The starting design was a 63-residue minibinder of two helices, set against YdeE, a predicted transcriptional regulator from Paenibacillaceae that contains an AraC-type DNA-binding domain. Its first helix lay across the target and supplied most of the interface, while the second added scattered contacts alongside.

Target sequence, which may be one domain of the protein: MLKTYVTEKPQLRLRGISLRTTNAAEAGPDGRLPGLWEAYFSSTVQRGTEVPAPIYSLYTDYESDASGSYRVLIGHEVDGDFETGEDGQASTAVVPASKYLVFITKRGPMHEVVPQAWGEIWAYFDNAPEEVRAFTGDFELYDTGSAGFADSEVHIFIAIK

Starting binder sequence: LSRRLSREQAIALLALAASGVAALTYMEAYKRYKENGKDDVEEARRKVRRLKKEMFERIEELL

Here is the predicted structure of the unmutated complex.
């Protein structure tokens, strides 16, 4: 069982790049999420010293629940200083204030521990817990300062009512 | 529960795992961008594609 905790967060304002997709599209050979990450880091490399920490992978604007389409935004938190001086290619998202059940991935190879974590999250909510998912915005946090395969922990925030 | 996944669960796992692997693989390439950024990005892209294929094969065994 993963380590978990409950926390509350105020409204989040995020800036980054985004696309709308489905699980079926992303599981296929032409899935776009890997390319979105590539674009995010390529943009960051071109800027040089502007590496925000942490990086958010936000799942939001759900058509229904996780079985329909949803929007993914990869980005960083902004402090209300939402610049128009940057190019108009940036996407924004506002995630309402919420309570979260947070799951912490195990240490290990990411291609093993990240899917294991999501599998446990689904099993948790499938067992009819007292927590009810809000679907107002769920996200993963990635720490850019310690990016090694073997020792990375990812915090996965699941919005609950 | 070590048990068979539904088709929907397997699809969702692959989608999320592909995203996470990409995130961490490109983060690693970013750490090295100062010297070989372009080459590191193309190497990362090939690695992500390979790992996604391997994950698909492993998840398919659970169907």
């Amino acid at each position: 069982m993963l380590k978990t905790y409950v926390t509350e967060k105020p409204q989040l304002r995020l800036r980054g790049i985004s696309l709308r997709t489905t699980n079926a599209a992303e599981a296929g050979p032409d899935g776009r999420l890997p390319g979105l990450w590539e674009a995010y880091f390529s943009s960051t490399v071109q800027r040089g010293t502007e590496v925000p920490a942490p990086i958010y992978s936000l799942y939001t604007d759900y058509e229904s629940d996780a079985s329909g389409s949803y929007r993914v935004l990869i980005g960083h938190e902004v402090d209300g200083d939402f610049e128009t001086g940057e190019d108009g290619q940036a996407s924004t998202a506002v995630v309402p204030a919420s309570k979260y059940l947070v799951f912490i991935t195990k240490r290990g190879p990411m291609h093993e521990v990240v899917p294991q974590a999501w599998g446990e999250i689904w099993a948790y909510f499938d067992n009819a817990p007292e927590e009810v998912r809000a679907f107002t915005g769920d996200f993963e946090l990635y720490d850019t300062g310690s990016a090694g395969f073997a020792d990375s922990e990812v915090h996965i925030f699941i919005a609950i009512k | 529960l070590s048990r068979r996944l539904s088709r929907e669960q397997a699809i969702a796992l692959l989608a999320l795992a592909a995203s996470g692997v990409a995130a961490l693989t490109y983060m690693e390439a970013y750490k090295r961008y100062k010297e070989n950024g372009k080459d590191d990005v193309e190497e990362a892209r090939r690695k992500v594609r390979r790992l996604k294929k391997e994950m698909f094969e492993r998840i398919e065994e659970l169907l």

Early in the first helix, the binder's Ala12 and Leu16 rested against the target's Trp122. The middle of that helix crossed the target's Trp37, and its later turns reached the target's Phe41, Val45 and Phe149. All structures and outcomes described here were computed, so experiments might show something different. Each mutant was made from, and compared with, the best design so far, called the reference, which at first was the starting design.

The V48K mutant was expected to be a far weaker binder. Val48, on the binder's second helix, had sat against the target's Pro34, and with lysine there the binder could not be placed reliably. A proline ring offers a small nonpolar surface, which probably suited a compact valine better than a long, charged side chain.

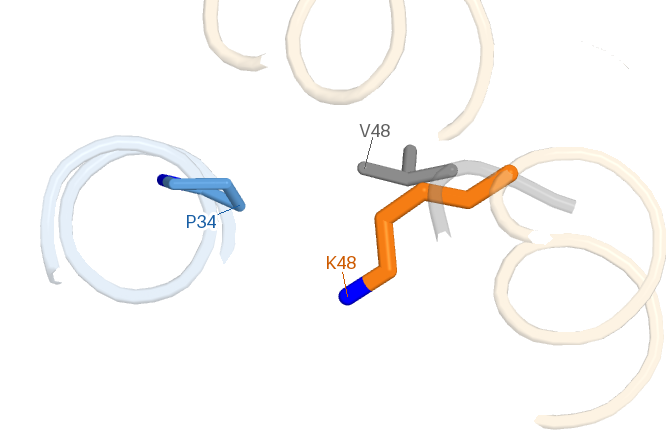
V48K beside the target's Pro34, with the old side chain in gray, the new one in orange and target residues in blue. Only one of the repeated predictions is pictured each time, with dashes for its possible hydrogen bonds; only those that persist from model to model count as bonds in the text.

Y26H + K52I was also predicted to bind far more weakly. The binder's Tyr26 had lain against the target's Trp37, Glu38 and Phe41 and hydrogen-bonded to Glu38, while the binder's Lys52 had bonded to the backbone of the target's Gly28. No dependable arrangement emerged for the mutant. Histidine has a smaller ring and isoleucine has no side-chain donor, so either mutation could have been responsible.

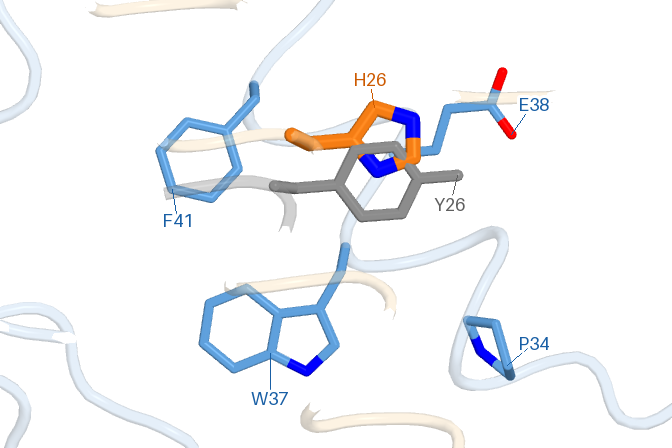
Y26H with the target's Pro34, Trp37, Glu38 and Phe41.

With A12L, the expectation was a much weaker binder. The binder's Ala12 had fitted against the target's Asn23 and Trp122, and the mutant had no convincing position on the target. The likely reason was crowding, since a space that accepts a methyl group may not hold a leucine without forcing the helix away.

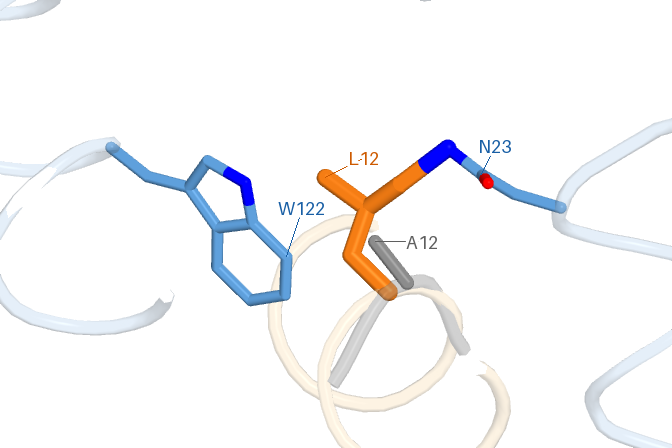
A12L next to the target's Asn23 and Trp122.

Y26K gave a mutant expected to bind far more weakly, and its placement was uncertain. This time the binder's Tyr26 had been changed alone, which showed that the position mattered in its own right. Lysine could in principle pair with the target's Glu38, but that apparently could not replace a broad ring against the target's Trp37 and Phe41.

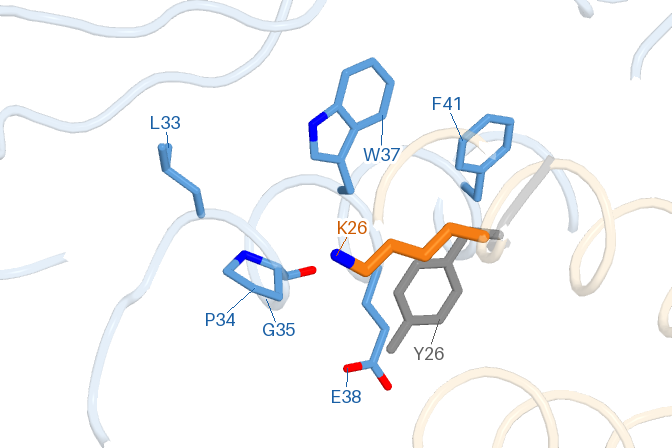
Y26K laid onto the earlier design's pose, near the target's Trp37, Glu38 and Phe41.

A far weaker binder was likewise predicted for S19W. The binder's Ser19 had touched the target's Leu33 and hydrogen-bonded to its Trp37, whereas the mutant yielded no trustworthy complex. Tryptophan was probably too bulky for this site, and it also removed the serine hydroxyl.

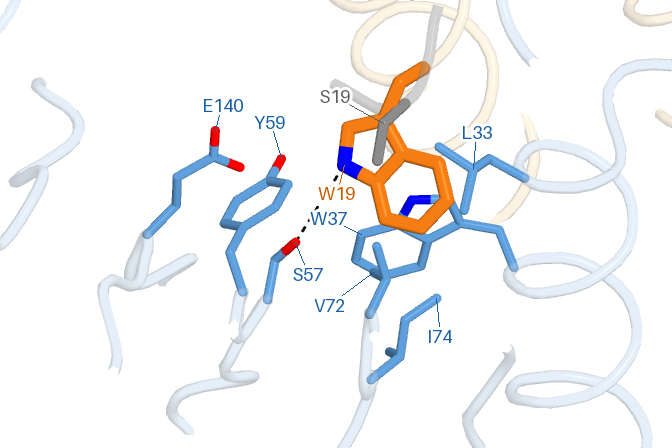
S19W among the target's Leu33, Trp37, Ser57, Tyr59 and Glu140.

The Y33W mutant was expected to be a far stronger binder. The binder's Tyr33 had contacted the target's Val45, and tryptophan kept that contact while extending to the target's Gly48. Glycine leaves the backbone accessible, which may have given the larger ring a surface to cover. Elsewhere, the binder's Arg58 gained a salt bridge to the target's Glu112 and some packing early in the first helix was lost, so the effect may not have been purely local. This mutant became the reference.

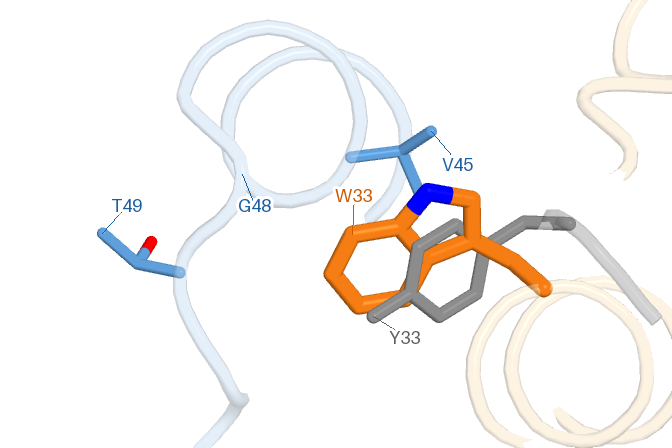
Y33W with the target's Val45, Gly48 and Thr49.

Y30M was predicted to weaken binding greatly. In the reference, the binder's Tyr30 lay against the target's Phe41, Glu50 and Val51 and hydrogen-bonded to the Val51 backbone. Methionine still met Phe41 and Val51 and added the target's Ile55, but lost Glu50 and the hydrogen bond. Nonpolar contact alone seemed a poor substitute for a rigid ring with an anchoring hydroxyl.

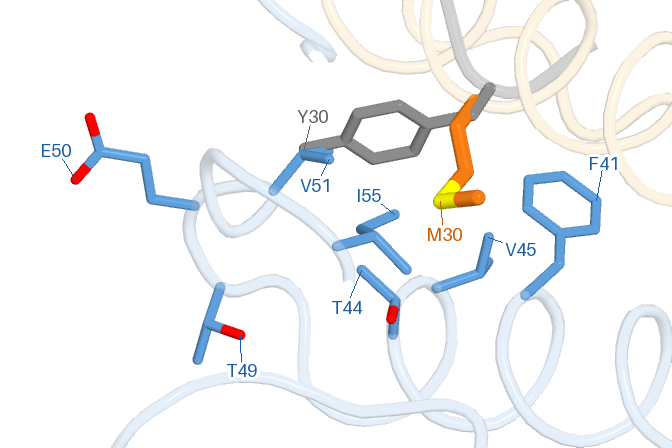
Y30M near the target's Phe41, Glu50, Val51 and Ile55.

For R3K + R45E, the prediction was a far weaker binder, with no well-defined bound structure. The binder's Arg3 had only grazed the target's Ala123, whereas the binder's Arg45 had formed a salt bridge with the target's Glu38. Repulsion between the glutamates was the more plausible cause, although neither mutation was tried alone.

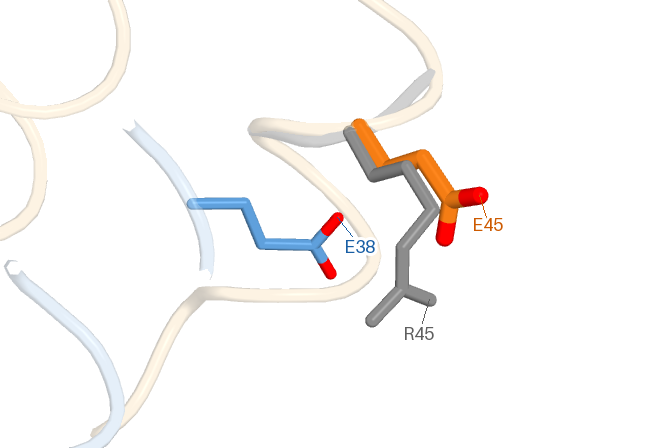
R45E and the target's Glu38.

M27L was expected to bind about as well as the reference and was not kept. The binder's Met27 had touched the target's Trp37, Phe41, Met110 and Tyr142. Leucine retained Phe41 and exchanged the others for the target's Thr144 and Phe149, suggesting that this patch could accommodate different hydrophobic shapes.

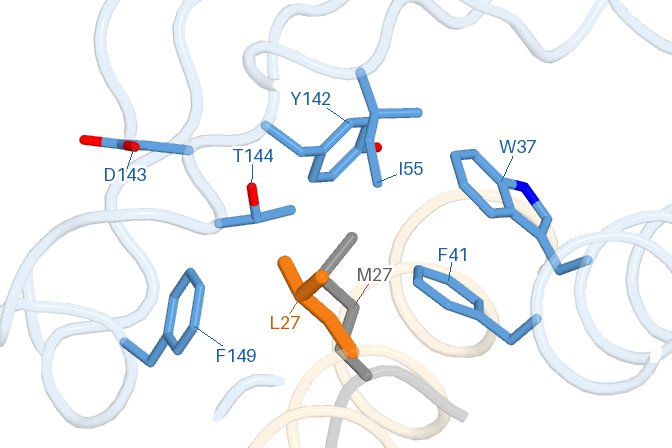
M27L among the target's Trp37, Phe41, Tyr142, Thr144 and Phe149.

The L14I mutant was expected to be a weaker binder. Both side chains touched the target's Ala27, so the local contact did not explain the difference. Farther away, the binder's Gln9 lost a hydrogen bond to the target's Asp126, and the binder's Leu24 and Met55 lost contact with the target's His111. Isoleucine branches close to the backbone and may have subtly altered how the helix sat.

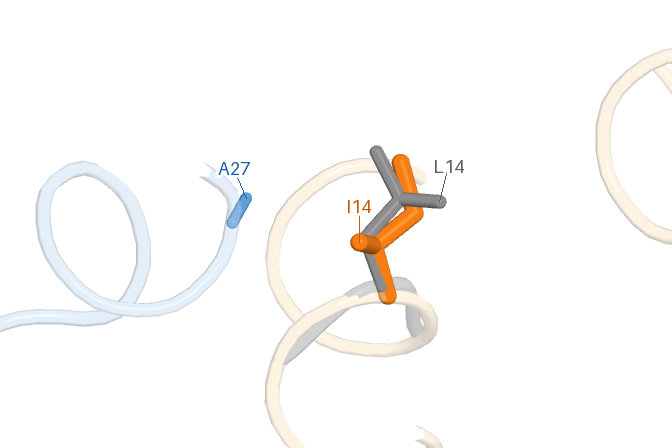
L14I beside the target's Ala27.

With D39F, a stronger binder was predicted. Asp39, in the loop between the binder's helices, had made only glancing contact with the target's Val45. Phenylalanine settled against the target's Phe41, Ser42 and Val45, presumably covering a largely nonpolar patch that a carboxylate could not use. The mutation joined Y33W in the reference.

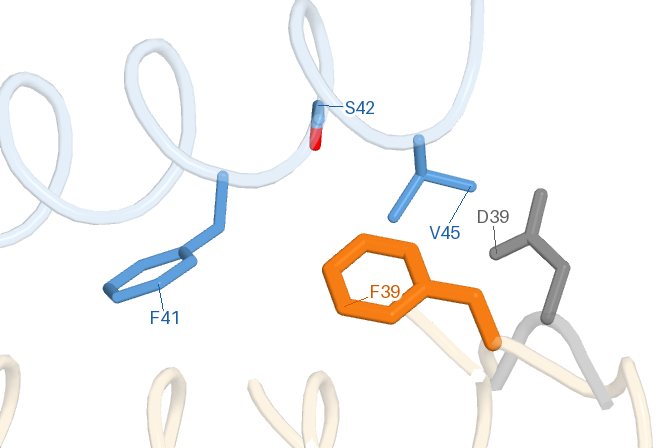
D39F with the target's Phe41, Ser42 and Val45.

L24I + R58F was expected to bind more weakly. At binder position 24, isoleucine kept the target's Met110 and Phe149 but lost its His111. At position 58, the salt bridge to the target's Glu112 gave way to a phenylalanine that scarcely reached the target's Gln116. Either loss could have contributed, as could reduced packing by the binder's Met27.

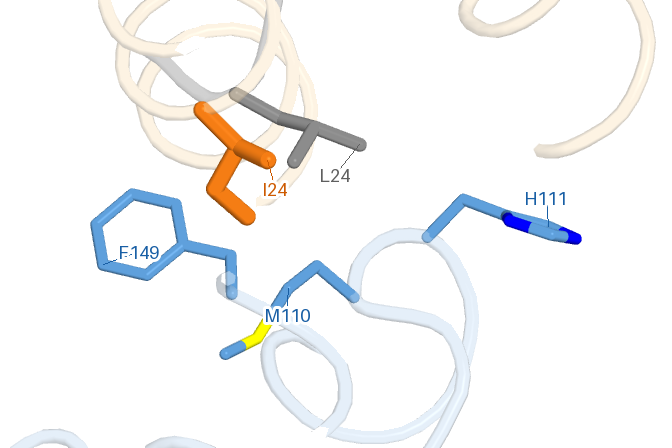
L24I near the target's Met110, His111 and Phe149.

L5R + R58Y left predicted binding essentially unchanged, and the reference stood. Neither leucine nor arginine at binder position 5 held a consistent contact. The binder's Tyr58 replaced the salt bridge with packing against the target's Glu112 and Pro115, and the binder shifted on the target. The bridge therefore appeared replaceable, perhaps because the new packing compensated.

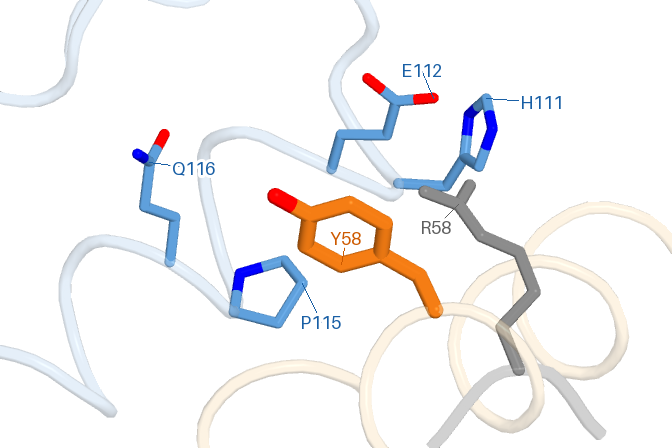
R58Y with the target's His111, Glu112, Pro115 and Gln116.

The L14K + S19N mutant was expected to be a stronger binder. The binder's Lys14 touched the target's Ala27, as leucine had. The binder's Asn19 preserved the contact with the target's Leu33 and a hydrogen bond to its Trp37, and added bonds to its Ser57 and Tyr59. An amide can both donate and accept hydrogen bonds and reaches farther than serine without the bulk of tryptophan. That offered a plausible explanation, but the mutations were not separated, and both entered the reference.

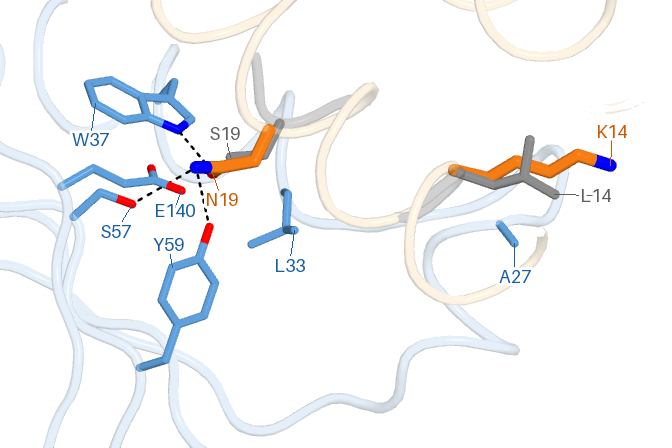
L14K + S19N with the target's Ala27, Leu33, Trp37, Ser57 and Tyr59.

For F39Y, expected binding was about the same, so phenylalanine stayed. Tyrosine kept the target's Ser42 and Val45 and added a hydrogen bond to Ser42, but no longer touched the target's Phe41. The polar gain may have been offset by this and by a lost bond from the binder's Lys31 to the backbone of the target's Ala147.

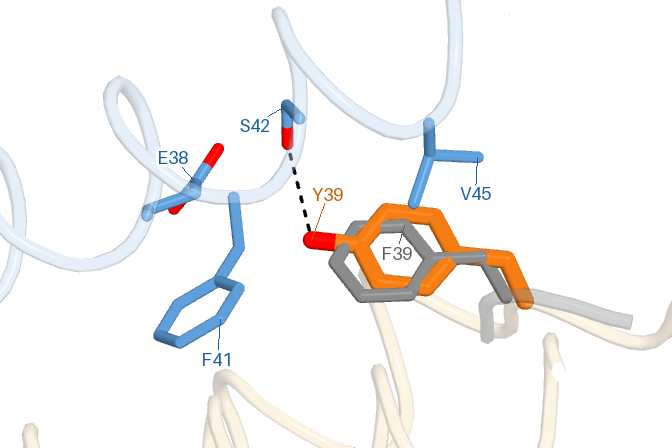
F39Y beside the target's Glu38, Phe41, Ser42 and Val45.

M27I + K31R was predicted to be neither a stronger nor a weaker binder and was not carried forward. The binder's Ile27 kept most of methionine's partners, trading the target's Met110 for its Ile55. The binder's Arg31 retained the bond to the backbone of the target's Ser146, lost the one to Ala147, and leaned on the target's Thr144 instead of Phe149. These conservative mutations seemed to redistribute contacts with little net effect.

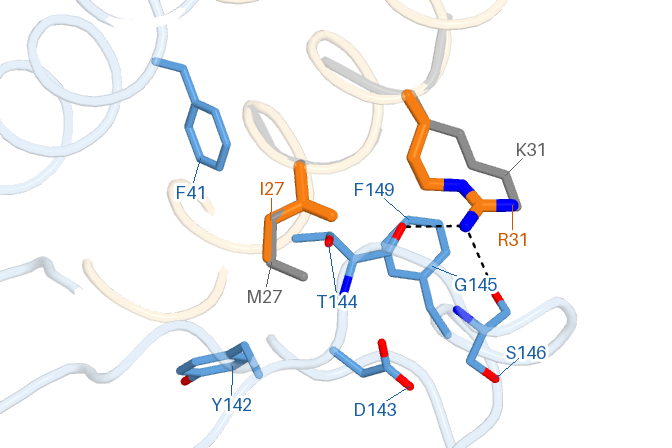
M27I + K31R among the target's Phe41, Tyr142, Thr144, Ser146 and Phe149.

The best design overall carried L14K + S19N + Y33W + D39F. It had a confidently modelled interface and was expected to be a far stronger binder than the starting design.

Final binder sequence: LSRRLSREQAIALKALAANGVAALTYMEAYKRWKENGKFDVEEARRKVRRLKKEMFERIEELL

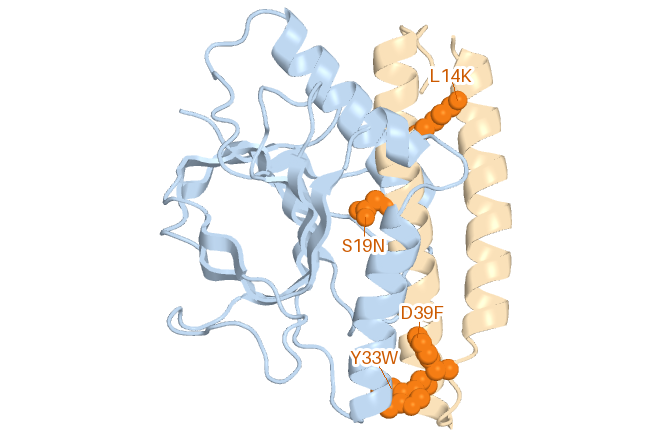
The whole final complex, with the target in pale blue, the binder in pale orange and side chains that differ from the start as orange spheres.

For this target, the predictions favored aromatic binder residues along the target surface from Trp37 to Val51: hydrogen-bonding tyrosines at positions 26 and 30, tryptophan at 33, and phenylalanine or tyrosine at 39. They also favored a small residue at binder position 12, a compact nonpolar one at 48, and a modest polar one at 19, best as asparagine accompanied by lysine at 14. Leucine at 24 and an arginine at 45 facing the target's Glu38 looked worth keeping, though that evidence came from paired mutations. Binder position 27 accepted several aliphatic side chains, and 58 showed some latitude. The changes to avoid were bulk at 12 or 19, lysine at 48, isoleucine at 14, loss of the tyrosines at 26 or 30, and probably a negative charge opposite the target's Glu38.